Designing an antibody Fv against a HicB family antitoxin

A site that mixes exposed backbone, nonpolar side chains and many glutamates poses a chemical problem: a binder must cover the oily surface while compensating every polar group it strips of water. The target here, a bacterial HicB family antitoxin from a type II toxin-antitoxin system, offered such a site across its strands, helices and loops. All structures and binding effects below are model predictions, and experiments might show something different.

Target sequence: MHQTIKAFIHRENGHYIAECHEIAVVTQGKTIDEVVSNLQEAVALHLEGENLAEFNLAPHPTLLVTIELEPIPHAA

Starting design: VH: QVQLVQSGAEVKKPGSSVKVSCKASGYTFTKYLMHWVRQAPGQGLEWIGVIDPKDGETAYNQKFKGRATITADKSTSTAYMELSSLRSEDTAVYYCARDIGRKPGIFSPLRVWGQGTLVTVSS VL: QIQLTQSPSSLSASVGDRVTITCSASSSVLFVYWYQQKPGKAPKAWIYKSNLLESGVPSRFSGSGSGTDYTLTISSLQPEDFATYYCQQYDDYPWTFGGGTKVEIK

Here is the predicted structure of the unmutated complex.
């Protein structure tokens, strides 16, 4: 059983989009903090009341988040 | 398991009101939004509105504002939709559906639906 | 409010055919959702975020699109795919659905 839920965050059209691999959760935010907060809440709500073993998940899975960022931008 | 069980079918006369219930179980009722959607026979899906059971805040499709009232009873984990001044074109199956998207930044389709309640409006 | 126009409203196709359903929005939306509905049943969530399959959805289904134009494709139609398919926008209240596309098997 998986001990972690993997999520990928990328920037698209002025938003950060988070997508989970093991479960059907997608969130967005204007900042990294916002999209991660939304991701944590959405994952918790998605799994509430579910039999995690049926999703091949351990009882208290953690989130492993990979963030795609551009290098530090230049001053304009 | 997560379940939404709706009240039974109703036959109503024009001009009357109907109140459909939706009993939630298997989850924390106040953590999720509850939507109402209807479908007239042979027709598509039409969104009526939504309630946040935590504080009772609602939003309605303007088409139904003034006639639809959505409420929730936290103590019984039950949502209600009341439609007044019924007309024959209100004949439809009425569904409740749970939404995890309490915040604008959470994208989720309606995954958990009640079984539907047929409301027939005829003279 | 955002209107969704589905095309075609119905279609009839043979087992094994490729079927494409379109959903056009009156203004740009971030994503659409797709539902499958069989007679007498509640809609089932089918495709989320325009292109991601819900759990248990066969891989012959796919979704694509952006902005105002979205599609659902069945690469090789099967008898169990007889259903009506609805797109939904989530960007703004009132939430709106497309008018539906009824898929019939010849």
């Amino acid at each position: 059983m998986h001990q972690t839920i993997k999520a990928f965050i990328h920037r698209e059209n002025g938003h950060y989009i988070a997508e989970c691999h093991e479960i059907a959760v997608v969130t967005q935010g204007k900042t990294i903090d916002e999209v991660v907060s939304n991701l944590q809440e959405a994952v918790a709500l998605h799994l509430e009341g579910e039999n995690l073993a049926e999703f091949n998940l351990a009882p208290h899975p953690t989130l492993l988040v990979t963030i795609e960022l551009e290098p530090i931008p230049h001053a304009a | 398991q997560v379940q939404l069980v709706q009240s039974g079918a109703e036959v109503k006369k024009p001009g009357s009101s109907v109140k459909v219930s939706c009993k939630a179980s298997g989850y924390t009722f106040t953590k999720y939004l509850m939507h109402w959607v209807r479908q007239a026979p042979g027709q598509g899906l039409e969104w009526i509105g939504v309630i946040d059971p935590k504080d009772g805040e609602t939003a309605y499709n303007q088409k139904f504002k003034g006639r639809a009232t959505i409420t929730a009873d936290k103590s019984t984990s039950t949502a209600y939709m009341e439609l007044s001044s019924l007309r024959s074109e209100d004949t439809a199956v009425y569904y409740c559906a749970r939404d995890i998207g309490r915040k604008p930044g959470i994208f989720s389709p309606l995954r958990v639906w009640g079984q539907g309640t047929l409301v027939t409006v005829s003279s | 409010q955002i209107q969704l126009t589905q095309s075609p409203s119905s279609l009839s196709a043979s087992v094994g055919d490729r079927v494409t359903i379109t959903c056009s929005a009156s203004s740009s939306v971030l994503f659409v959702y797709w539902y499958q509905q069989k007679p007498g049943k509640a809609p089932k969530a089918w495709i989320y975020k325009s292109n991601l399959l819900e759990s248990g959805v066969p891989s012959r289904f796919s979704g694509s699109g952006s902005g105002t134009d979205y599609t659902l494709t069945i690469s090789s139609l099967q008898p169990e795919d007889f259903a009506t398919y609805y797109c939904q926008q989530y960007d703004d209240y009132p939430w709106t659905f497309g008018g539906g596309t009824k898929v019939e098997i010849k």

HC and LC mark the binder's heavy and light chains, each numbered sequentially rather than by an antibody scheme. Each mutant was built on the running best, initially the starting design.

The first mutant combined HC F107E and HC R111I in CDR-H3. The phenylalanine had lain against target V26, T27 and Q28, pairing backbones with V26, and the arginine had hydrogen-bonded to the backbone of target A24. In predicted binding, this mutant underperformed the running best. It could not be placed reliably. A carboxylate probably suited that strand poorly, though either substitution could have been responsible.

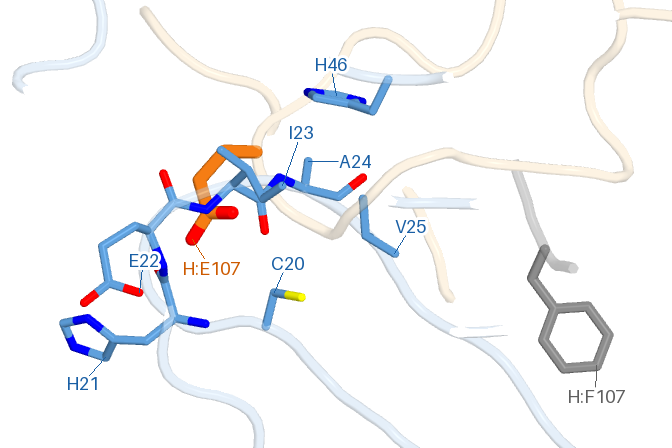
HC F107E laid onto the earlier pose, with the old side chain gray, the new one orange, and target residues including A24, V25 and H46 blue. In every panel, a dashed line is a polar contact in that particular model; some don't hold up in repeat predictions, and the text doesn't count them.

LC N51Y replaced a CDR-L2 asparagine that had no lasting contact with the target. According to the prediction, the mutant bound about as well as the running best, and it was not kept. The tyrosine hydrogen-bonded to target E19, and LC Y48 to the backbone of target I23. These bonds may only have repaid the cost of displacing water.

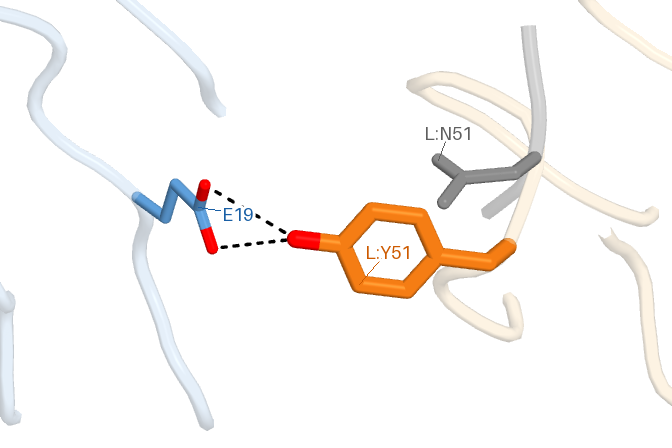
LC N51Y beside target E19.

HC Y32N came with LC F31N. The tyrosine had rested against target L45 and E48 and hydrogen-bonded to both, while the phenylalanine had grazed target I17. Against the running best, modelled binding was about the same, so neither was retained. HC N32 only brushed its neighbours, LC N31 had no steady partner, and HC K31 lost its salt bridge to target E48. New packing between HC I100 and target H46 may have compensated.

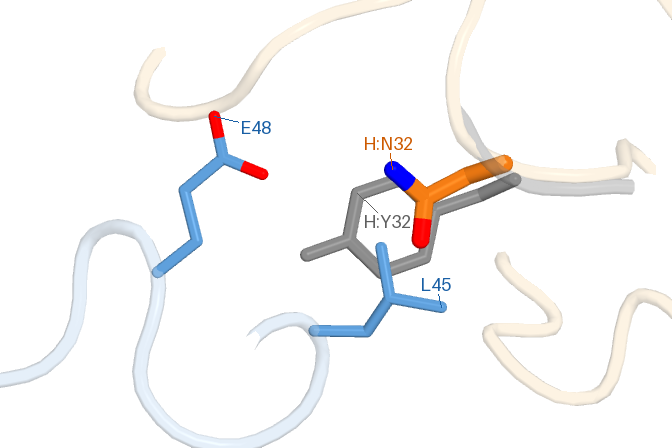
HC Y32N with target L45 and E48.

LC L30Q changed a CDR-L1 leucine that had scarcely reached target Q28. With it introduced, predicted affinity rose, and this mutant became the running best. The glutamine hydrogen-bonded to Q28, suggesting that an amide suited this polar neighbour better than a hydrocarbon. Elsewhere, LC Y48 gained a bond to the target backbone at I23, while HC R111 lost its own at A24.

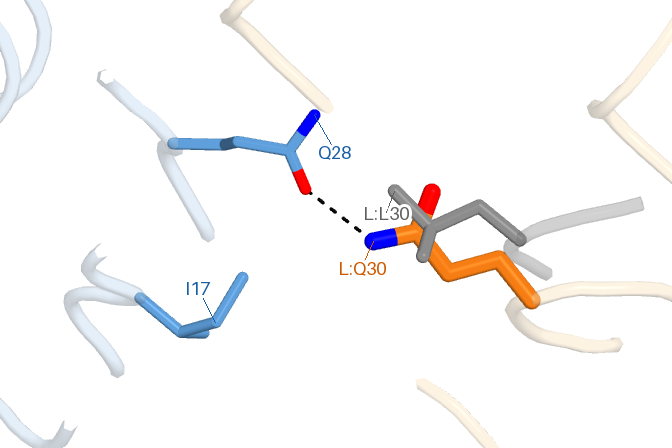
LC L30Q near target I17 and Q28.

HC G105S was paired with the reversion LC Q30L. Both old residues had hydrogen-bonded to target Q28, the glycine backbone to backbone. The mutant's computed binding fell far short of the running best's. No dependable pose emerged. The reversion surrendered the previous gain, and serine may also have crowded the closely paired backbones.

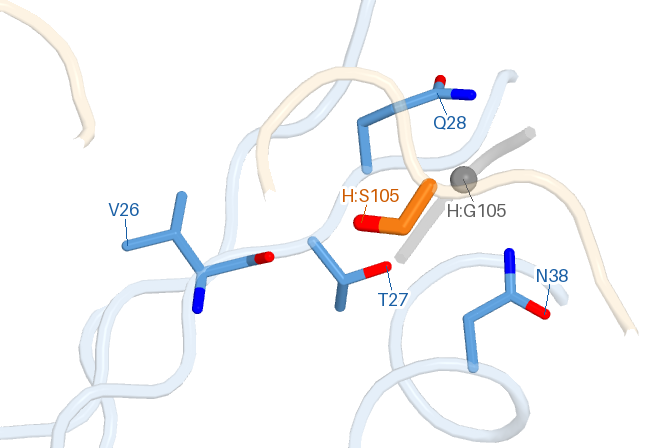
HC G105S with target V26, T27, Q28 and N38.

The next mutant carried HC T28N and LC L52E. The threonine had bonded to target E48 through both backbone and side chain, and the leucine had leaned on target E19. The prediction had it binding far worse than the running best. Its placement was uncertain. Repulsion between the new glutamate and E19 was a plausible cause, as was disturbed bonding to E48.

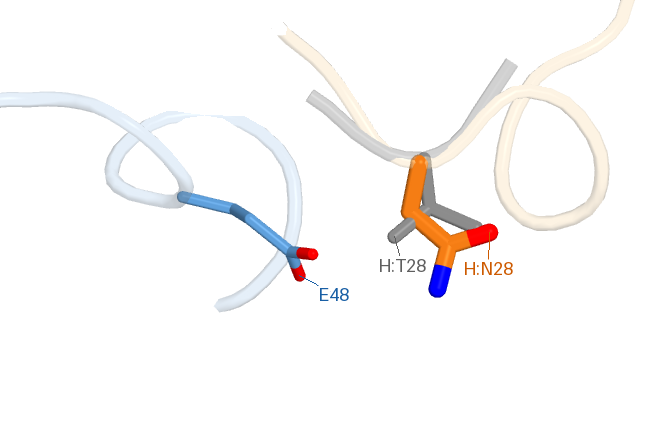
HC T28N beside target E48.

HC R111Y exchanged an arginine that by now lay against target H46 and F55. Compared with the running best, the mutant was expected to bind far more weakly. The model found no convincing arrangement for it. Perhaps a rigid, neutral ring could not replace a flexible cation on this acidic surface.

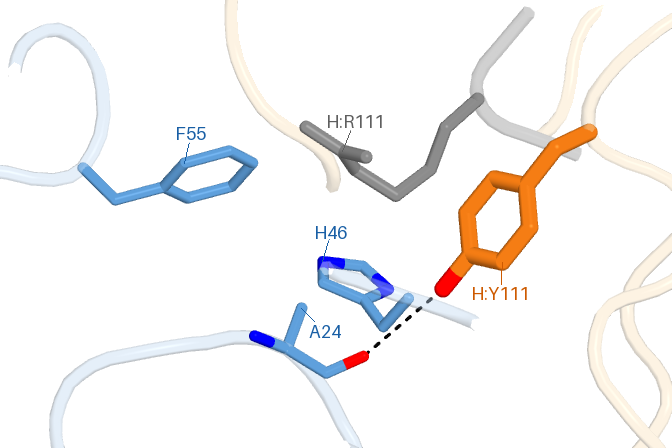
HC R111Y among target A24, H46 and F55.

HC S108V replaced a serine that had hydrogen-bonded to the backbone of target A24. With valine in place, computed affinity fell. The valine sat against target V25 and HC R111 gained a salt bridge to target E50, but HC I106 lost its packing with target E41. The new contacts apparently did not make up for the hydroxyl's bond.

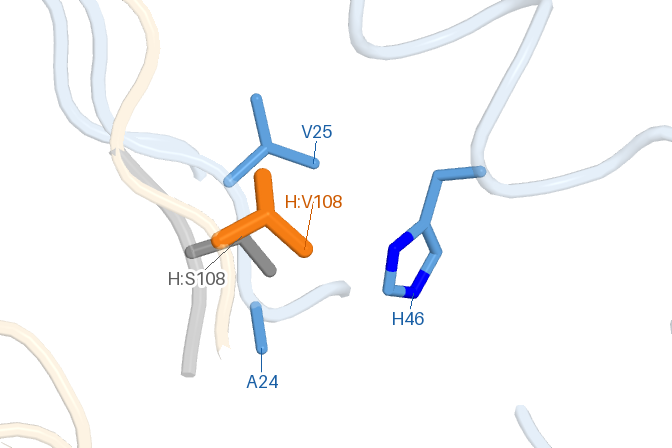
HC S108V with target A24, V25 and H46.

HC I106V shortened an isoleucine nestled against target N38, E41 and A42. In the model, this mutant's binding underperformed the running best. Valine kept A42 and touched target T27 but gave up N38 and E41, so the extra carbon seemed necessary for reaching along the helix.

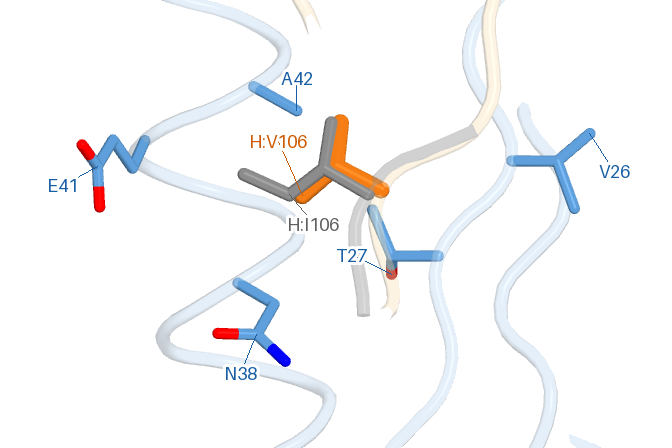
HC I106V near target T27, N38, E41 and A42.

LC N51Y returned alongside LC E54N. The asparagine had lacked a steady partner, and the glutamate had just skimmed target A24. According to the prediction, this mutant bound better than the running best, and both substitutions were carried forward. LC Y51 bonded to target E19, LC N54 remained marginal, and salt bridges joined HC R111 to target E50 and LC K49 to target E12. Since the tyrosine alone had earlier made little difference, removing a negative charge may have helped, but LC E54N was never tried separately.

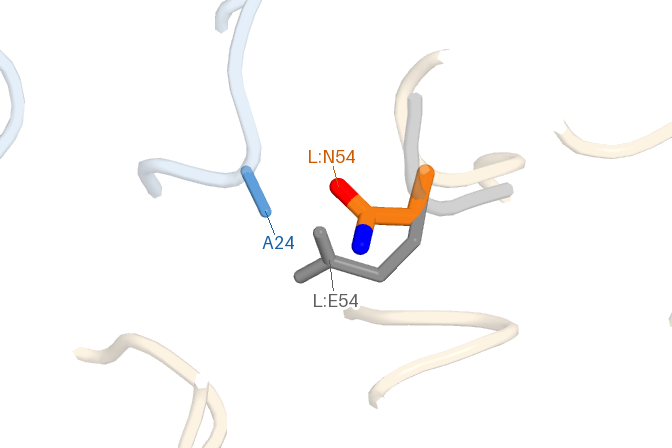
LC E54N beside target A24.

HC K31N altered a CDR-H1 lysine that had rested on target L45. The mutant and the running best were predicted to bind about equally, and the lysine stayed. Asparagine made only glancing contact with L45, which suggested that this packing contributed little.

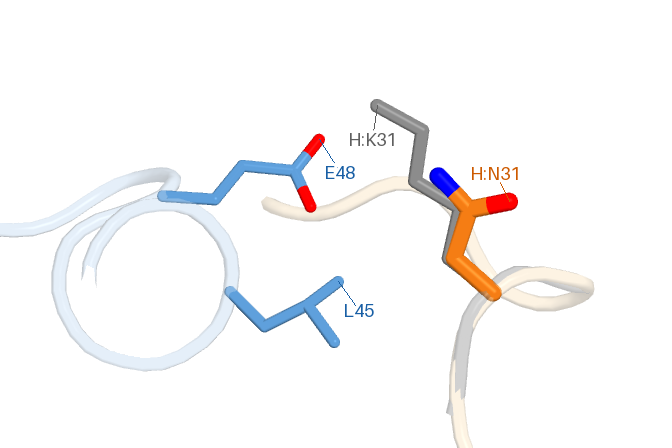
HC K31N with target L45 and E48.

LC F31N was then combined with LC Y51E. The phenylalanine had lightly touched target E12 and V26, and the tyrosine had hydrogen-bonded to target E19. With both introduced, predicted affinity rose sharply, giving a new running best. Neither new residue held a steady contact. HC Y32 lost its packing with target E48, and hydrogen bonds from HC R111 to target H46 and from LC Q30 to target Q28 disappeared. The contacts did not explain the gain, and neither substitution could be credited alone.

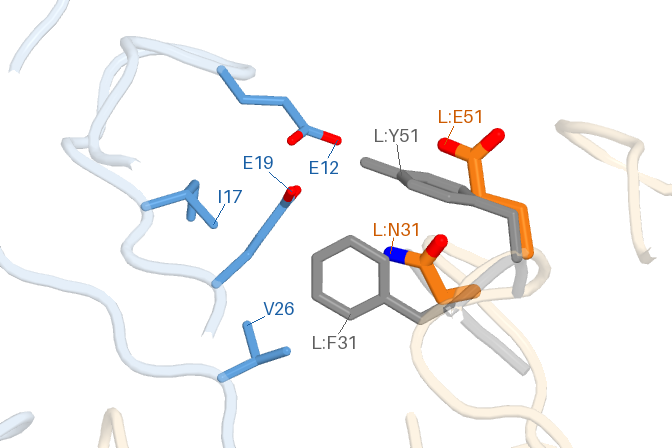
LC F31N and LC Y51E with target E12, I17, E19 and V26.

HC G26E was tested with LC Y48M. The glycine had brushed target E48 and G49, while the framework tyrosine had covered target A24 and V26 and bonded to the target backbone at C20 and I23. Modelled binding lagged far behind the running best. No trustworthy pose was obtained. Methionine lacked the bonding hydroxyl, and glutamate brought negative charge near target E48, so either could have done the harm.

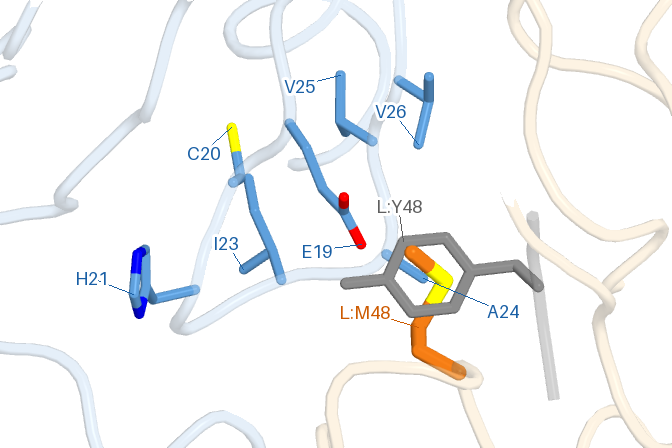
LC Y48M with target residues including C20, I23, A24 and V26.

HC Y27R replaced a ring that had lain against target E48. By the prediction, the mutant bound far worse than the running best. Its binding geometry was unresolved. Although arginine offered a complementary charge, the ring may have been needed to hold CDR-H1 in shape.

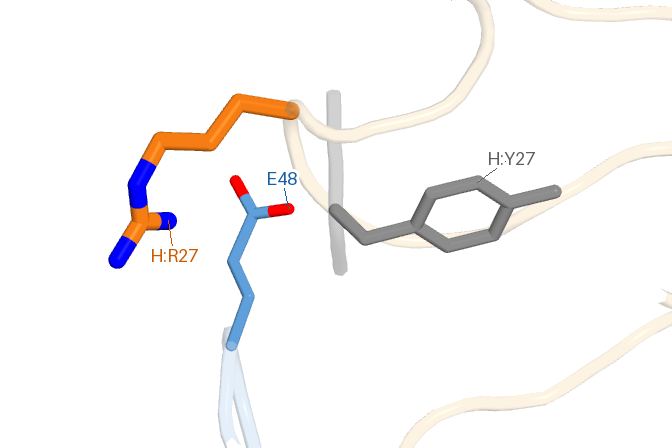
HC Y27R laid onto the earlier pose, beside target E48.

HC R111H changed the arginine that now touched target H46 and formed a salt bridge with target E50. Set against the running best, computed binding was far weaker. The complex could not be modelled with confidence. Like tyrosine before it, the largely neutral histidine probably lacked the charge and flexible reach this position required.

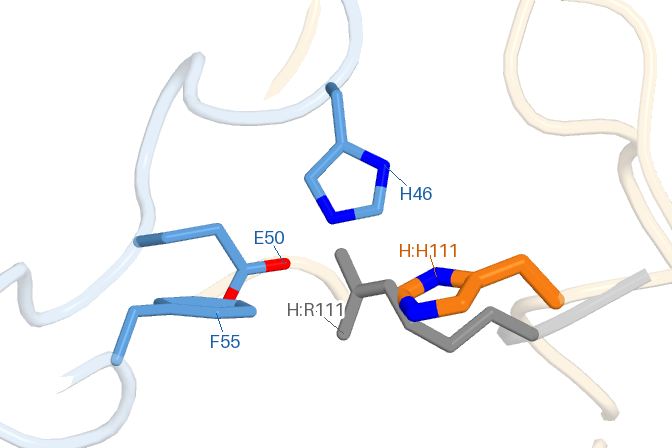
HC R111H laid onto the earlier pose, with target H46, E50 and F55.

LC L52N put an amide where leucine had pressed against target E19. With this substitution, expected affinity fell steeply. Asparagine found no stable partner, LC Y48 lost its bonds to the target backbone at C20 and I23, and HC R111 no longer packed with target H46. The leucine may therefore have steadied the surrounding interface.

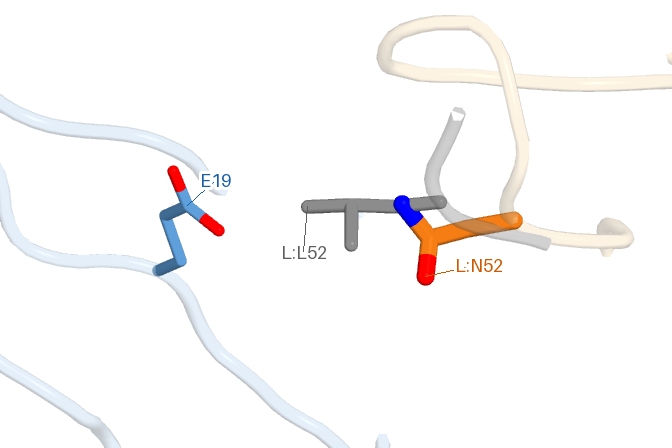
LC L52N beside target E19.

The best design overall was the LC F31N and Y51E mutant. Relative to the start it carried LC L30Q, F31N, N51E and E54N, with HC unchanged. It was predicted to bind far better than the start, through a confidently modelled interface.

Final design: VH: QVQLVQSGAEVKKPGSSVKVSCKASGYTFTKYLMHWVRQAPGQGLEWIGVIDPKDGETAYNQKFKGRATITADKSTSTAYMELSSLRSEDTAVYYCARDIGRKPGIFSPLRVWGQGTLVTVSS VL: QIQLTQSPSSLSASVGDRVTITCSASSSVQNVYWYQQKPGKAPKAWIYKSELLNSGVPSRFSGSGSGTDYTLTISSLQPEDFATYYCQQYDDYPWTFGGGTKVEIK

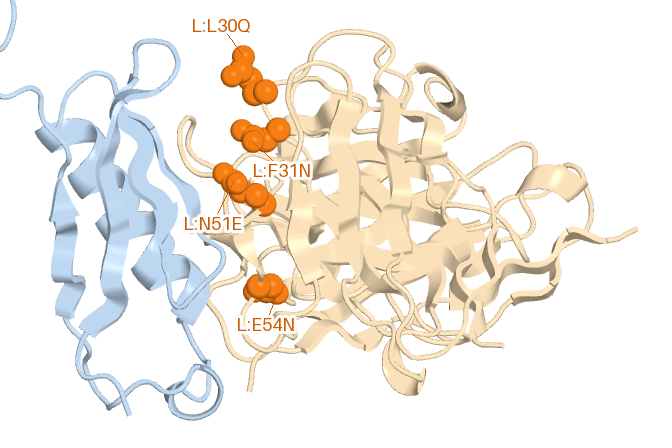
The final complex, with the target pale blue, the binder pale orange, and side chains that differ from the start as orange spheres.

For this target, the predictions favored a CDR-H3 that paired backbones with target Q28 and V26 through HC G105 and F107. Around that pairing, they favored a hydroxyl at HC 108 for the backbone of target A24, a full-length isoleucine at HC 106 against the helix, and arginine at HC 111 for target H46 and E50. HC I100 added nonpolar packing, while HC K103 and LC K49 met target glutamates, though none of these was varied. Near target E48, the preferred residues were aromatic HC Y27 and hydrogen-bonding HC T28.

On LC, the predictions favored tyrosine at 48 for the target backbone, leucine at 52 against target E19, and glutamine at 30, which finally bonded to target N13. The polar residues at LC 31, 51 and 54 were supported only in combination. The clearest things to avoid were rings at HC 111, arginine at HC 27, valine at HC 106 or 108, and asparagine at LC 52. New glutamates at contacting positions also accompanied poorer predicted binding, though always together with another substitution.